# Substitutions in a minibinder against a Halomonas DUF1993 protein

The target was a DUF1993 domain-containing protein from Halomonas.

Target sequence: MTVQDTLVHYLERLTALMEKIERHDTARHGILQASLAPDMFPLHTQARIAANFALRACCRLARVPEVCFDAGDDRDDGEVNRYASVREQLDRSREFILALSIPRDPGDSPLGEDTAGHAVISLPMDEYVQAFALPNFFFHLSMVYAIARAEGVPLGKEDFDGYHRYPPGFSFLQ

Starting binder sequence: SKRPIKVRVRDPKGRYFPIVFTEEMLEEGIEGLEEAVAEAEDEDEDVRRMAALAEYLKEALREGADVVPIDERAAYLLMAALQAYRHK

The two are predicted to dock like this:
Amino acid sequence: MTVQDTLVHYLERLTALMEKIERHDTARHGILQASLAPDMFPLHTQARIAANFALRACCRLARVPEVCFDAGDDRDDGEVNRYASVREQLDRSREFILALSIPRDPGDSPLGEDTAGHAVISLPMDEYVQAFALPNFFFHLSMVYAIARAEGVPLGKEDFDGYHRYPPGFSFLQ
Amino acid sequence: SKRPIKVRVRDPKGRYFPIVFTEEMLEEGIEGLEEAVAEAEDEDEDVRRMAALAEYLKEALREGADVVPIDERAAYLLMAALQAYRHK
């Protein structure tokens, strides 16, 4: 299983999470704007940043320029934080990654170059992917899960990874 | 050089997204486009698009452009040409 395959899998899980969150949020539209702390990003931003880390990793592995599908150019009209806008960014990111041709043998020892907040980093590509890009992808994916749980969305570990299972109708709390 | 050039890609719905090239990466993409055109046995629509795209991008570089608009099909051809150039 490649890094590309892992990121596609978890982008699919993130998309499914957003769909479940949307179904729960039918009477209130505040979940997209929810955060765990006043200085932490809201749920919609966490989802977009996760998608962007997947692109940062895969574009560097493919040795192409980084692509970003943020709705930033049209955000100022007040409509950017809808579930449809986040879904479109996730779908475009996943589709772009699926279409990338990532070589098995790069032929040299490429560097992963990026920014981390205000820091400029330049790492061997394996370290860049394994110690920086992947951990940050999962950090922000986990923030989407955690914020949604804090808002009362009935998520379990199956929603996060697609591997965990519970018996139909089973509940530890009922 | 490492000067960033924002290639603004227009999708079929009229929305834009950026791809940020260095001058060096864009020059490599242009070379890849020109090589693909030179190797083509038939002149189909994509070959004509690649040739026109290469000339358009060279013009943009000569003018010192920081922002270069292209459509999504051109972006696909440019990215494929860059990958082909770099994997030689």
């Amino acid at each position: 299983m490649t890094v590309q395959d892992t990121l596609v899998h978890y982008l699919e899980r993130l998309t499914a999470l957003m769909e479940k969150i949307e179904r729960h949020d039918t009477a209130r539209h505040g979940i997209l704007q929810a955060s765990l702390a006043p200085d932490m990003f809201p749920l919609h931003t966490q989802a977009r940043i996760a998608a962007n880390f997947a692109l940062r990793a895969c574009c560097r592995l493919a040795r192409v320029p980084e692509v970003c599908f943020d709705a930033g150019d049209d955000r100022d009209d007040g409509e950017v934080n809808r579930y449809a806008s986040v879904r479109e960014q996730l779908d475009r990111s996943r589709e772009f990654i699926l279409a990338l041709s990532i070589p098995r043998d790069p032929g040299d020892s490429p560097l992963g170059e990026d920014t981390a907040g205000h820091a400029v980093i330049s790492l061997p590509m394996d370290e860049y992917v394994q110690a920086f890009a992947l951990p940050n992808f999962f950090f922000h994916l986990s923030m989407v899960y955690a914020i949604a749980r804090a808002e009362g969305v009935p998520l379990g570990k199956e929603d996060f990874d697609g591997y965990h299972r519970y018996p139909p109708g089973f509940s530890f709390l009922q | 050089s490492k000067r960033p050039i924002k290639v603004r890609v227009r999708d079929p719905k009229g929305r834009y997204f950026p791809i940020v090239f260095t001058e060096e990466m864009l020059e490599e993409g242009i070379e890849g486009l020109e090589e693909a055109v030179a190797e083509a046995e038939d002149e189909d629509e994509d070959v004509r698009r690649m040739a026109a795209l290469a000339e358009y991008l060279k013009e943009a570089l000569r003018e010192g452009a920081d922002v270069v608009p292209i459509d999504e099909r051109a972006a696909y051809l440019l990215m494929a040409a860059l990958q082909a150039y770099r994997h030689k």

All structures and changes in binding described here were computed, not measured.

## Trial 1: Q83R

Q83R, in helix 3 of the binder, was predicted to bind worse than the starting design, which remained the parent (the best design so far). Q83 had rested against target V64 and hydrogen-bonded to the backbone of target S101. The variant could not be placed reliably on the target, but the longer, charged arginine may have fitted this backbone site poorly.

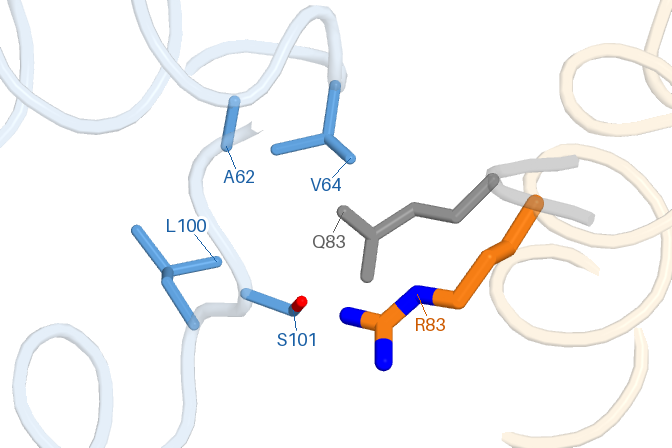
Binder substitution Q83R, with the old side chain in gray, the new one in orange and target A62, V64, L100 and S101 in blue. Here and below, any dashes link polar atoms that lie close in one sampled model; the discussion ignores those that don't recur across predictions.

## Trial 2: R15W

In strand 2, R15W was computed to be unfavorable. R15 had formed a salt bridge with target E88, which a neutral tryptophan cannot do. Loss of that pairing was a plausible cause, although the modelled complex was too uncertain to show where the ring went.

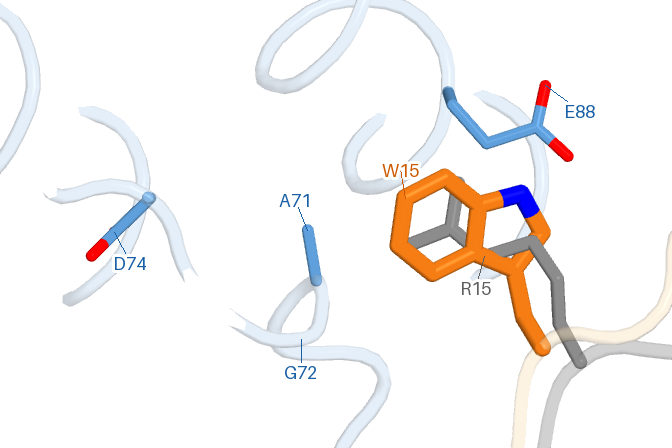
R15W beside target A71, G72, D74 and E88.

## Trial 3: F21V

The F21V variant was predicted to bind worse than the parent. F21, in strand 2, had lain against P65 in a target loop. No dependable binding arrangement emerged for the variant. Aromatic rings pack well on proline, and valine was probably too short to provide the same cover.

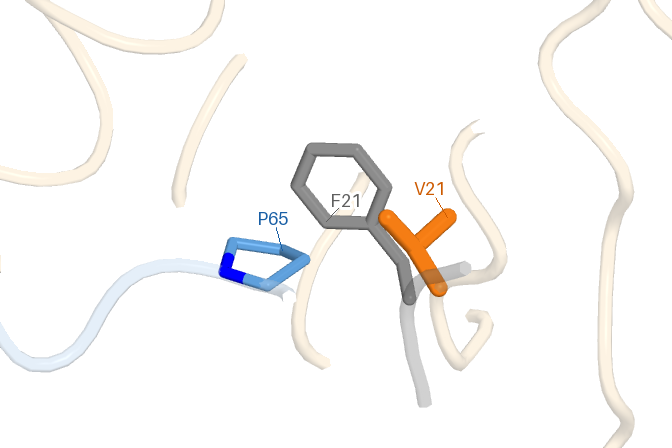
F21V beside target P65.

## Trial 4: M25Y

M25Y, in helix 1, was computed to be unfavorable. M25 had also touched target P65, and the variant's position on the target was unresolved. A flexible methionine may have fitted around the proline more easily than a rigid, bulkier tyrosine.

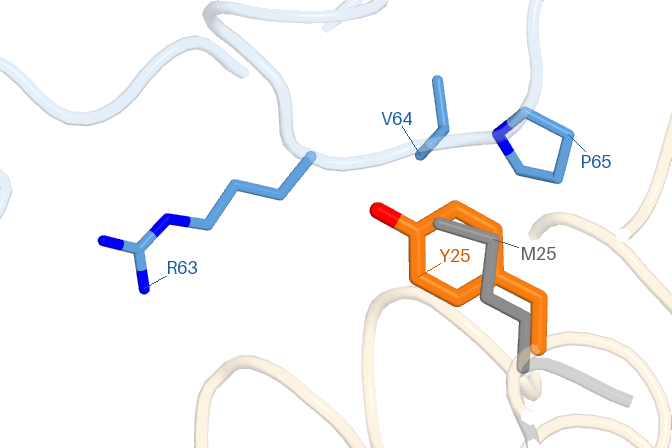
M25Y with target R63, V64 and P65.

## Trial 5: R8Y

With R8Y in strand 1, the binder was predicted to bind worse. Tyrosine removed the positive charge that had paired R8 with target D73. This may explain the result, though the variant gave no trustworthy complex to inspect.

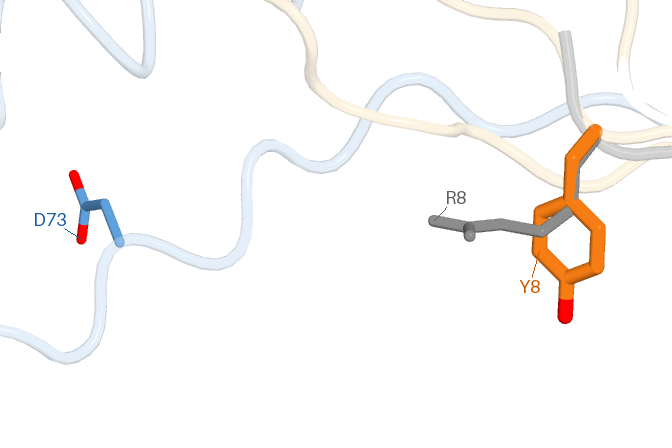
R8Y beside target D73.

## Trial 6: R86D

R86D, in helix 3, was computed to be unfavorable, leaving the starting design as the parent. R86 had hydrogen-bonded to the backbone of target R63, despite lying near that residue's positive charge. Aspartate would remove the repulsion, but its short side chain cannot donate such a bond. The backbone contact may therefore have mattered more than the charge, although the variant's placement was uncertain.

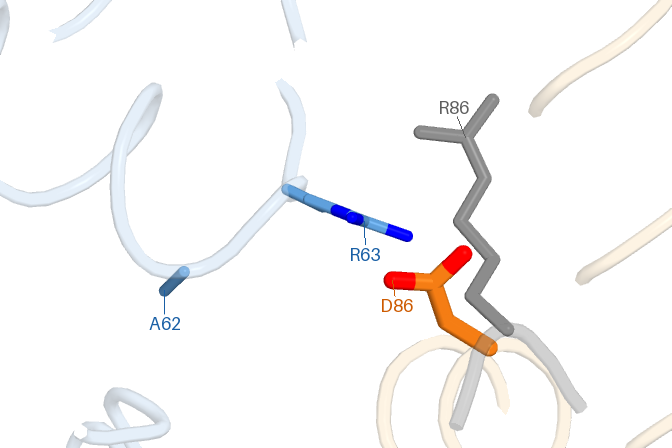
R86D with target A62 and R63.

## Trial 7: P18Y

P18Y, in strand 2, was predicted to bind better and was carried forward. P18 had only grazed target V67 and C68, whereas Y18 made a backbone-to-backbone hydrogen bond with C68. The backbone of binder V20 now bonded to that of target E66, and the backbone of binder Y16 to target R92. Binder D11 no longer lay near the like charge of target E88, but binder Q83 and R86 lost their bonds to the target backbone.

Proline lacks an amide hydrogen and tends to interrupt strand pairing. Its removal probably allowed strand 2 to pair with the target loop.

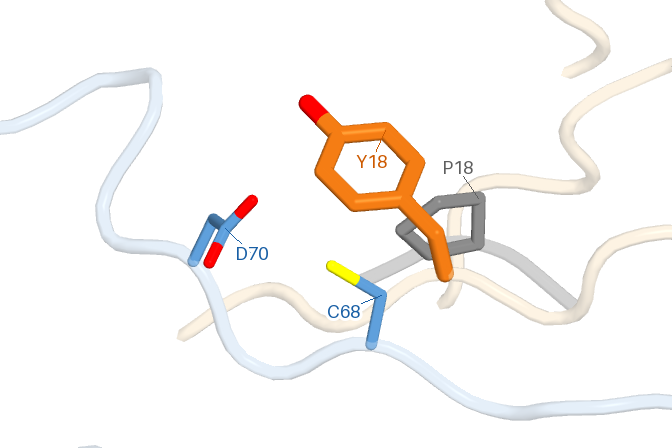
P18Y with target C68 and D70.

## Trial 8: H87F

Adding H87F at the end of helix 3 gave a design predicted to bind far better, and P18Y/H87F became the parent. H87 had touched target P103 in the starting design but had no persistent contact after P18Y. F87 nestled against target A62, R63, P103 and P106. Nearby, binder Q83 gained hydrogen bonds to the backbone of target A62 and S101, and binder R86 settled against target R63.

The nonpolar ring likely suited this proline-lined patch better than the more polar histidine, anchoring the end of the helix.

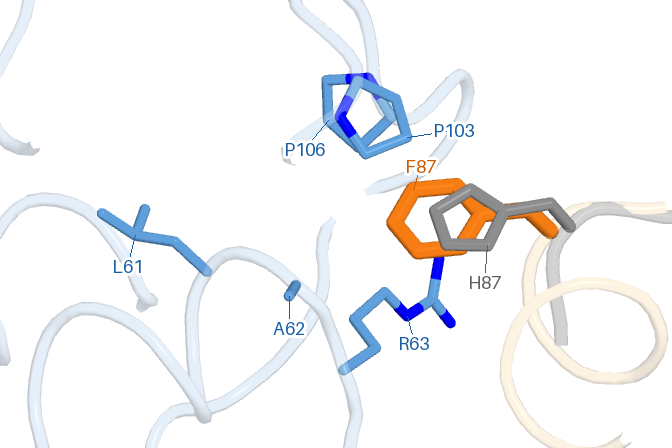
H87F with target L61, A62, R63, P103 and P106, the old binder superimposed on the new pose.

## Trial 9: M79Q

M79Q was computed to be strongly unfavorable. From helix 3, M79 had packed against target V64 and P65, whereas glutamine made no lasting contact. Binder R15 also lost its packing with target R92, binder F17 its packing with target V67, and binder Q83 its bond to target A62. Because glutamine is close to methionine in size, its polarity was the likelier problem on this nonpolar surface.

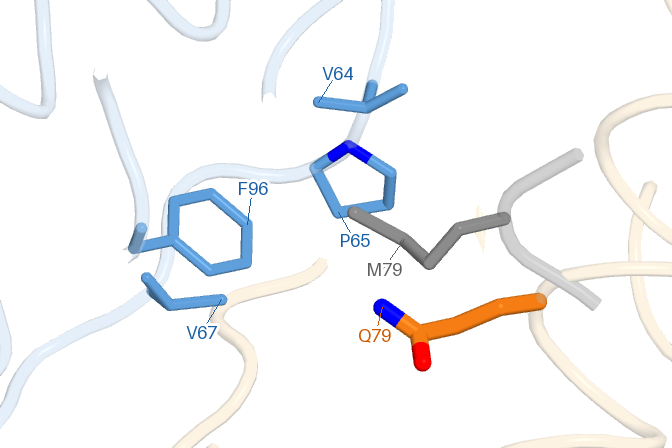
M79Q with target V64, P65, V67 and F96.

## Trial 10: F17Y

F17Y left predicted binding essentially unchanged and was not retained. Either ring at this strand 2 position lay against target V67 and F69. The added hydroxyl appeared to be tolerated without contributing a new interaction.

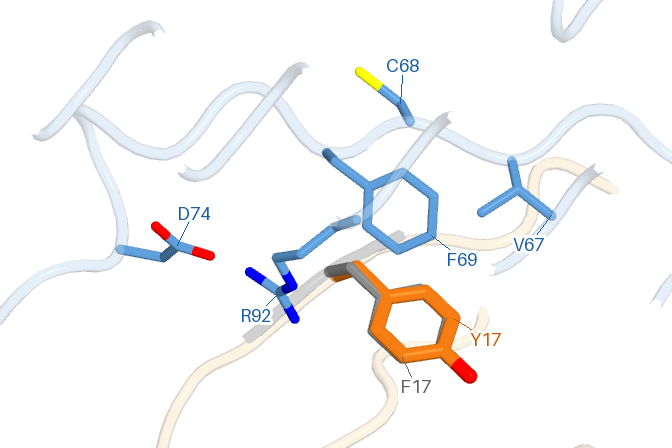
F17Y with target V67, C68, F69, D74 and R92.

## Trial 11: F87E

The F87E variant was predicted to bind worse than the parent. Glutamate kept none of the ring's contacts with target A62, R63, P103 and P106, and formed no salt bridge with R63. Binder M79 came away from target V64, and binder Q83 lost its bonds to target A62 and S101. These losses were consistent with the ring holding helix 3 in place.

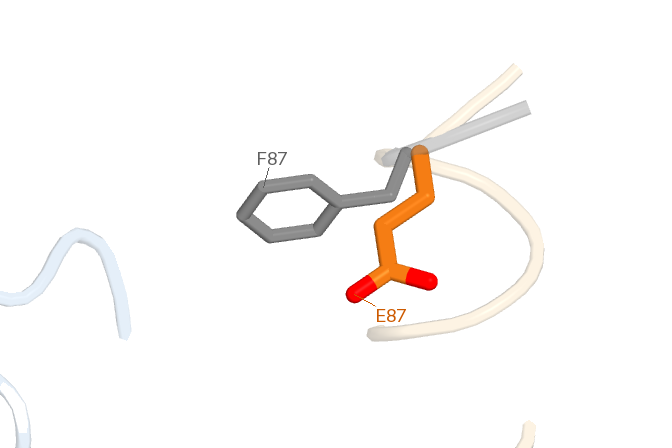
F87E with the old binder superimposed on the new pose and no target residue near enough to be drawn.

## Trial 12: F87Y

F87Y was computed to be unfavorable, so phenylalanine stayed. Y87 still touched target R63, P103 and P106, but exchanged packing on target A62 for a hydrogen bond to the backbone of target L61. The new bond may not have repaid the lost packing and the cost of stripping water from the hydroxyl.

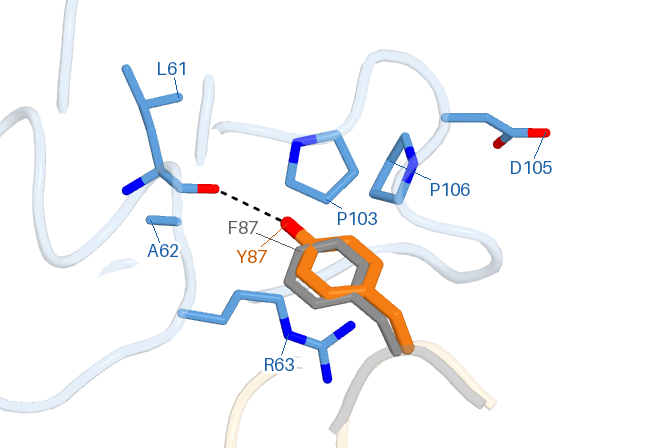
F87Y with target L61, A62, R63, P103, D105 and P106.

## Trial 13: L82E

With L82E in helix 3, the binder was predicted to bind far worse. L82 had sat against target P65, while glutamate found no stable partner. Binder M79 lost contact with target V64 and P65, and binder Q83 lost its bond to target A62, although binder Y18 gained packing on target C68. A charge probably disrupted the hydrophobic cluster around the proline.

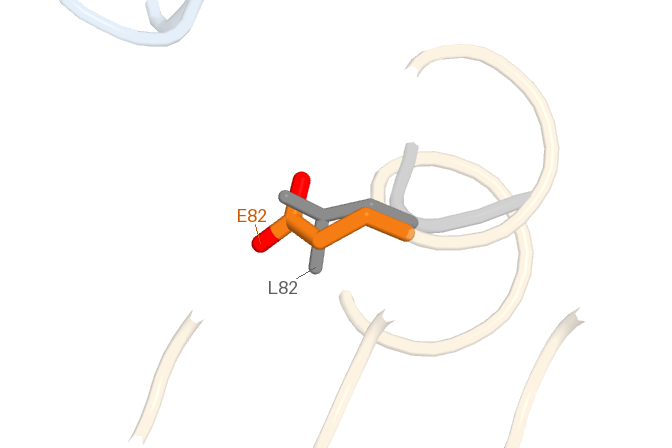
L82E with the old binder overlaid on the new pose and no target residue within drawing range.

## Trial 14: Y18F

Y18F was computed to be about neutral, and the parent kept tyrosine. F18 preserved the main-chain hydrogen bond with target C68. The hydroxyl thus seemed dispensable, in keeping with a backbone explanation for P18Y, though a contribution from the ring itself was not excluded.

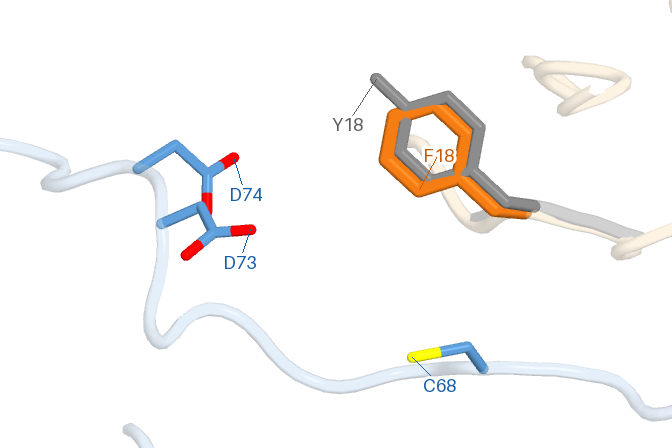
Y18F with target C68, D73 and D74.

## Trial 15: V20N

V20N, in strand 2, was computed to be favorable and was added to the parent. V20 had packed against target E66 and paired with its backbone. N20 kept both interactions and added a hydrogen bond to E66 through its side chain. The polar amide probably suited this acidic neighbor better than valine's methyl groups did.

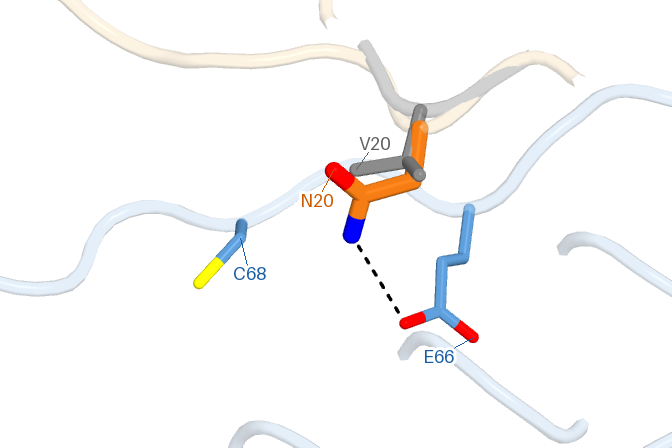
V20N with target E66 and C68.

## Trial 16: Q83R

On the P18Y/V20N/H87F parent, Q83R was predicted to bind far worse and was not kept. Q83 had bridged the backbones of target A62 and S101 with hydrogen bonds, whereas arginine merely leaned on target V64. Binder R15 also lost its packing with target R92, and the backbone of binder R86 lost a bond to target R63. Together with trial 1, this suggested that arginine could not reproduce the bonding geometry of the shorter amide.

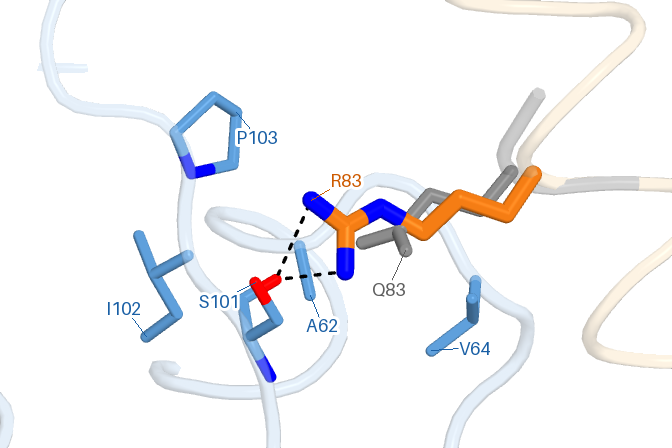
Q83R with target A62, V64, S101, I102 and P103.

## Final design: P18Y/V20N/H87F

The highest-ranked design carried P18Y/V20N/H87F. It was predicted to bind far better than the starting design, and its interface was modelled with confidence.

Final binder sequence: SKRPIKVRVRDPKGRYFYINFTEEMLEEGIEGLEEAVAEAEDEDEDVRRMAALAEYLKEALREGADVVPIDERAAYLLMAALQAYRFK

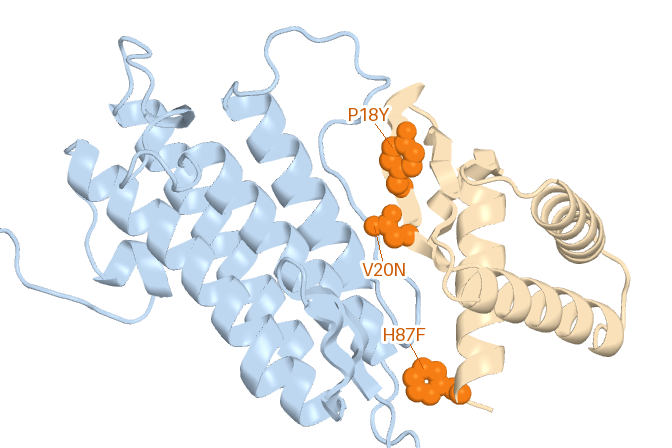
The final complex, with the target in pale blue, the binder in pale orange and the P18Y/V20N/H87F side chains as orange spheres.

The predictions favored a binder that surrounded target V64, P65, V67 and F69 with hydrophobic side chains, supplied here by F17, I19, F21, M25, M79 and L82. They also favored pairing strand 2 with the backbone of target E66 and C68. Tyrosine or phenylalanine served at binder position 18, and asparagine at position 20 added a side-chain hydrogen bond.

On binder helix 3, the preferred residues were phenylalanine at 87, against target A62, R63, P103 and P106, and glutamine at 83 and arginine at 86, both bonded to the target backbone. Salt bridges joined binder K2, D11 and R15 to target E113, R92 and E88, respectively, though of these only R15 was varied. Arginine was also preferred to tyrosine at binder position 8, although its salt bridge was absent from the final model.

The predictions argued most strongly against a polar residue at binder position 79, an acid at 82 and arginine at 83. They also disfavored proline at 18, a small side chain at 21, a bulky ring at 15 or 25, an acid at 86 or 87, and even a hydroxyl on the ring at 87.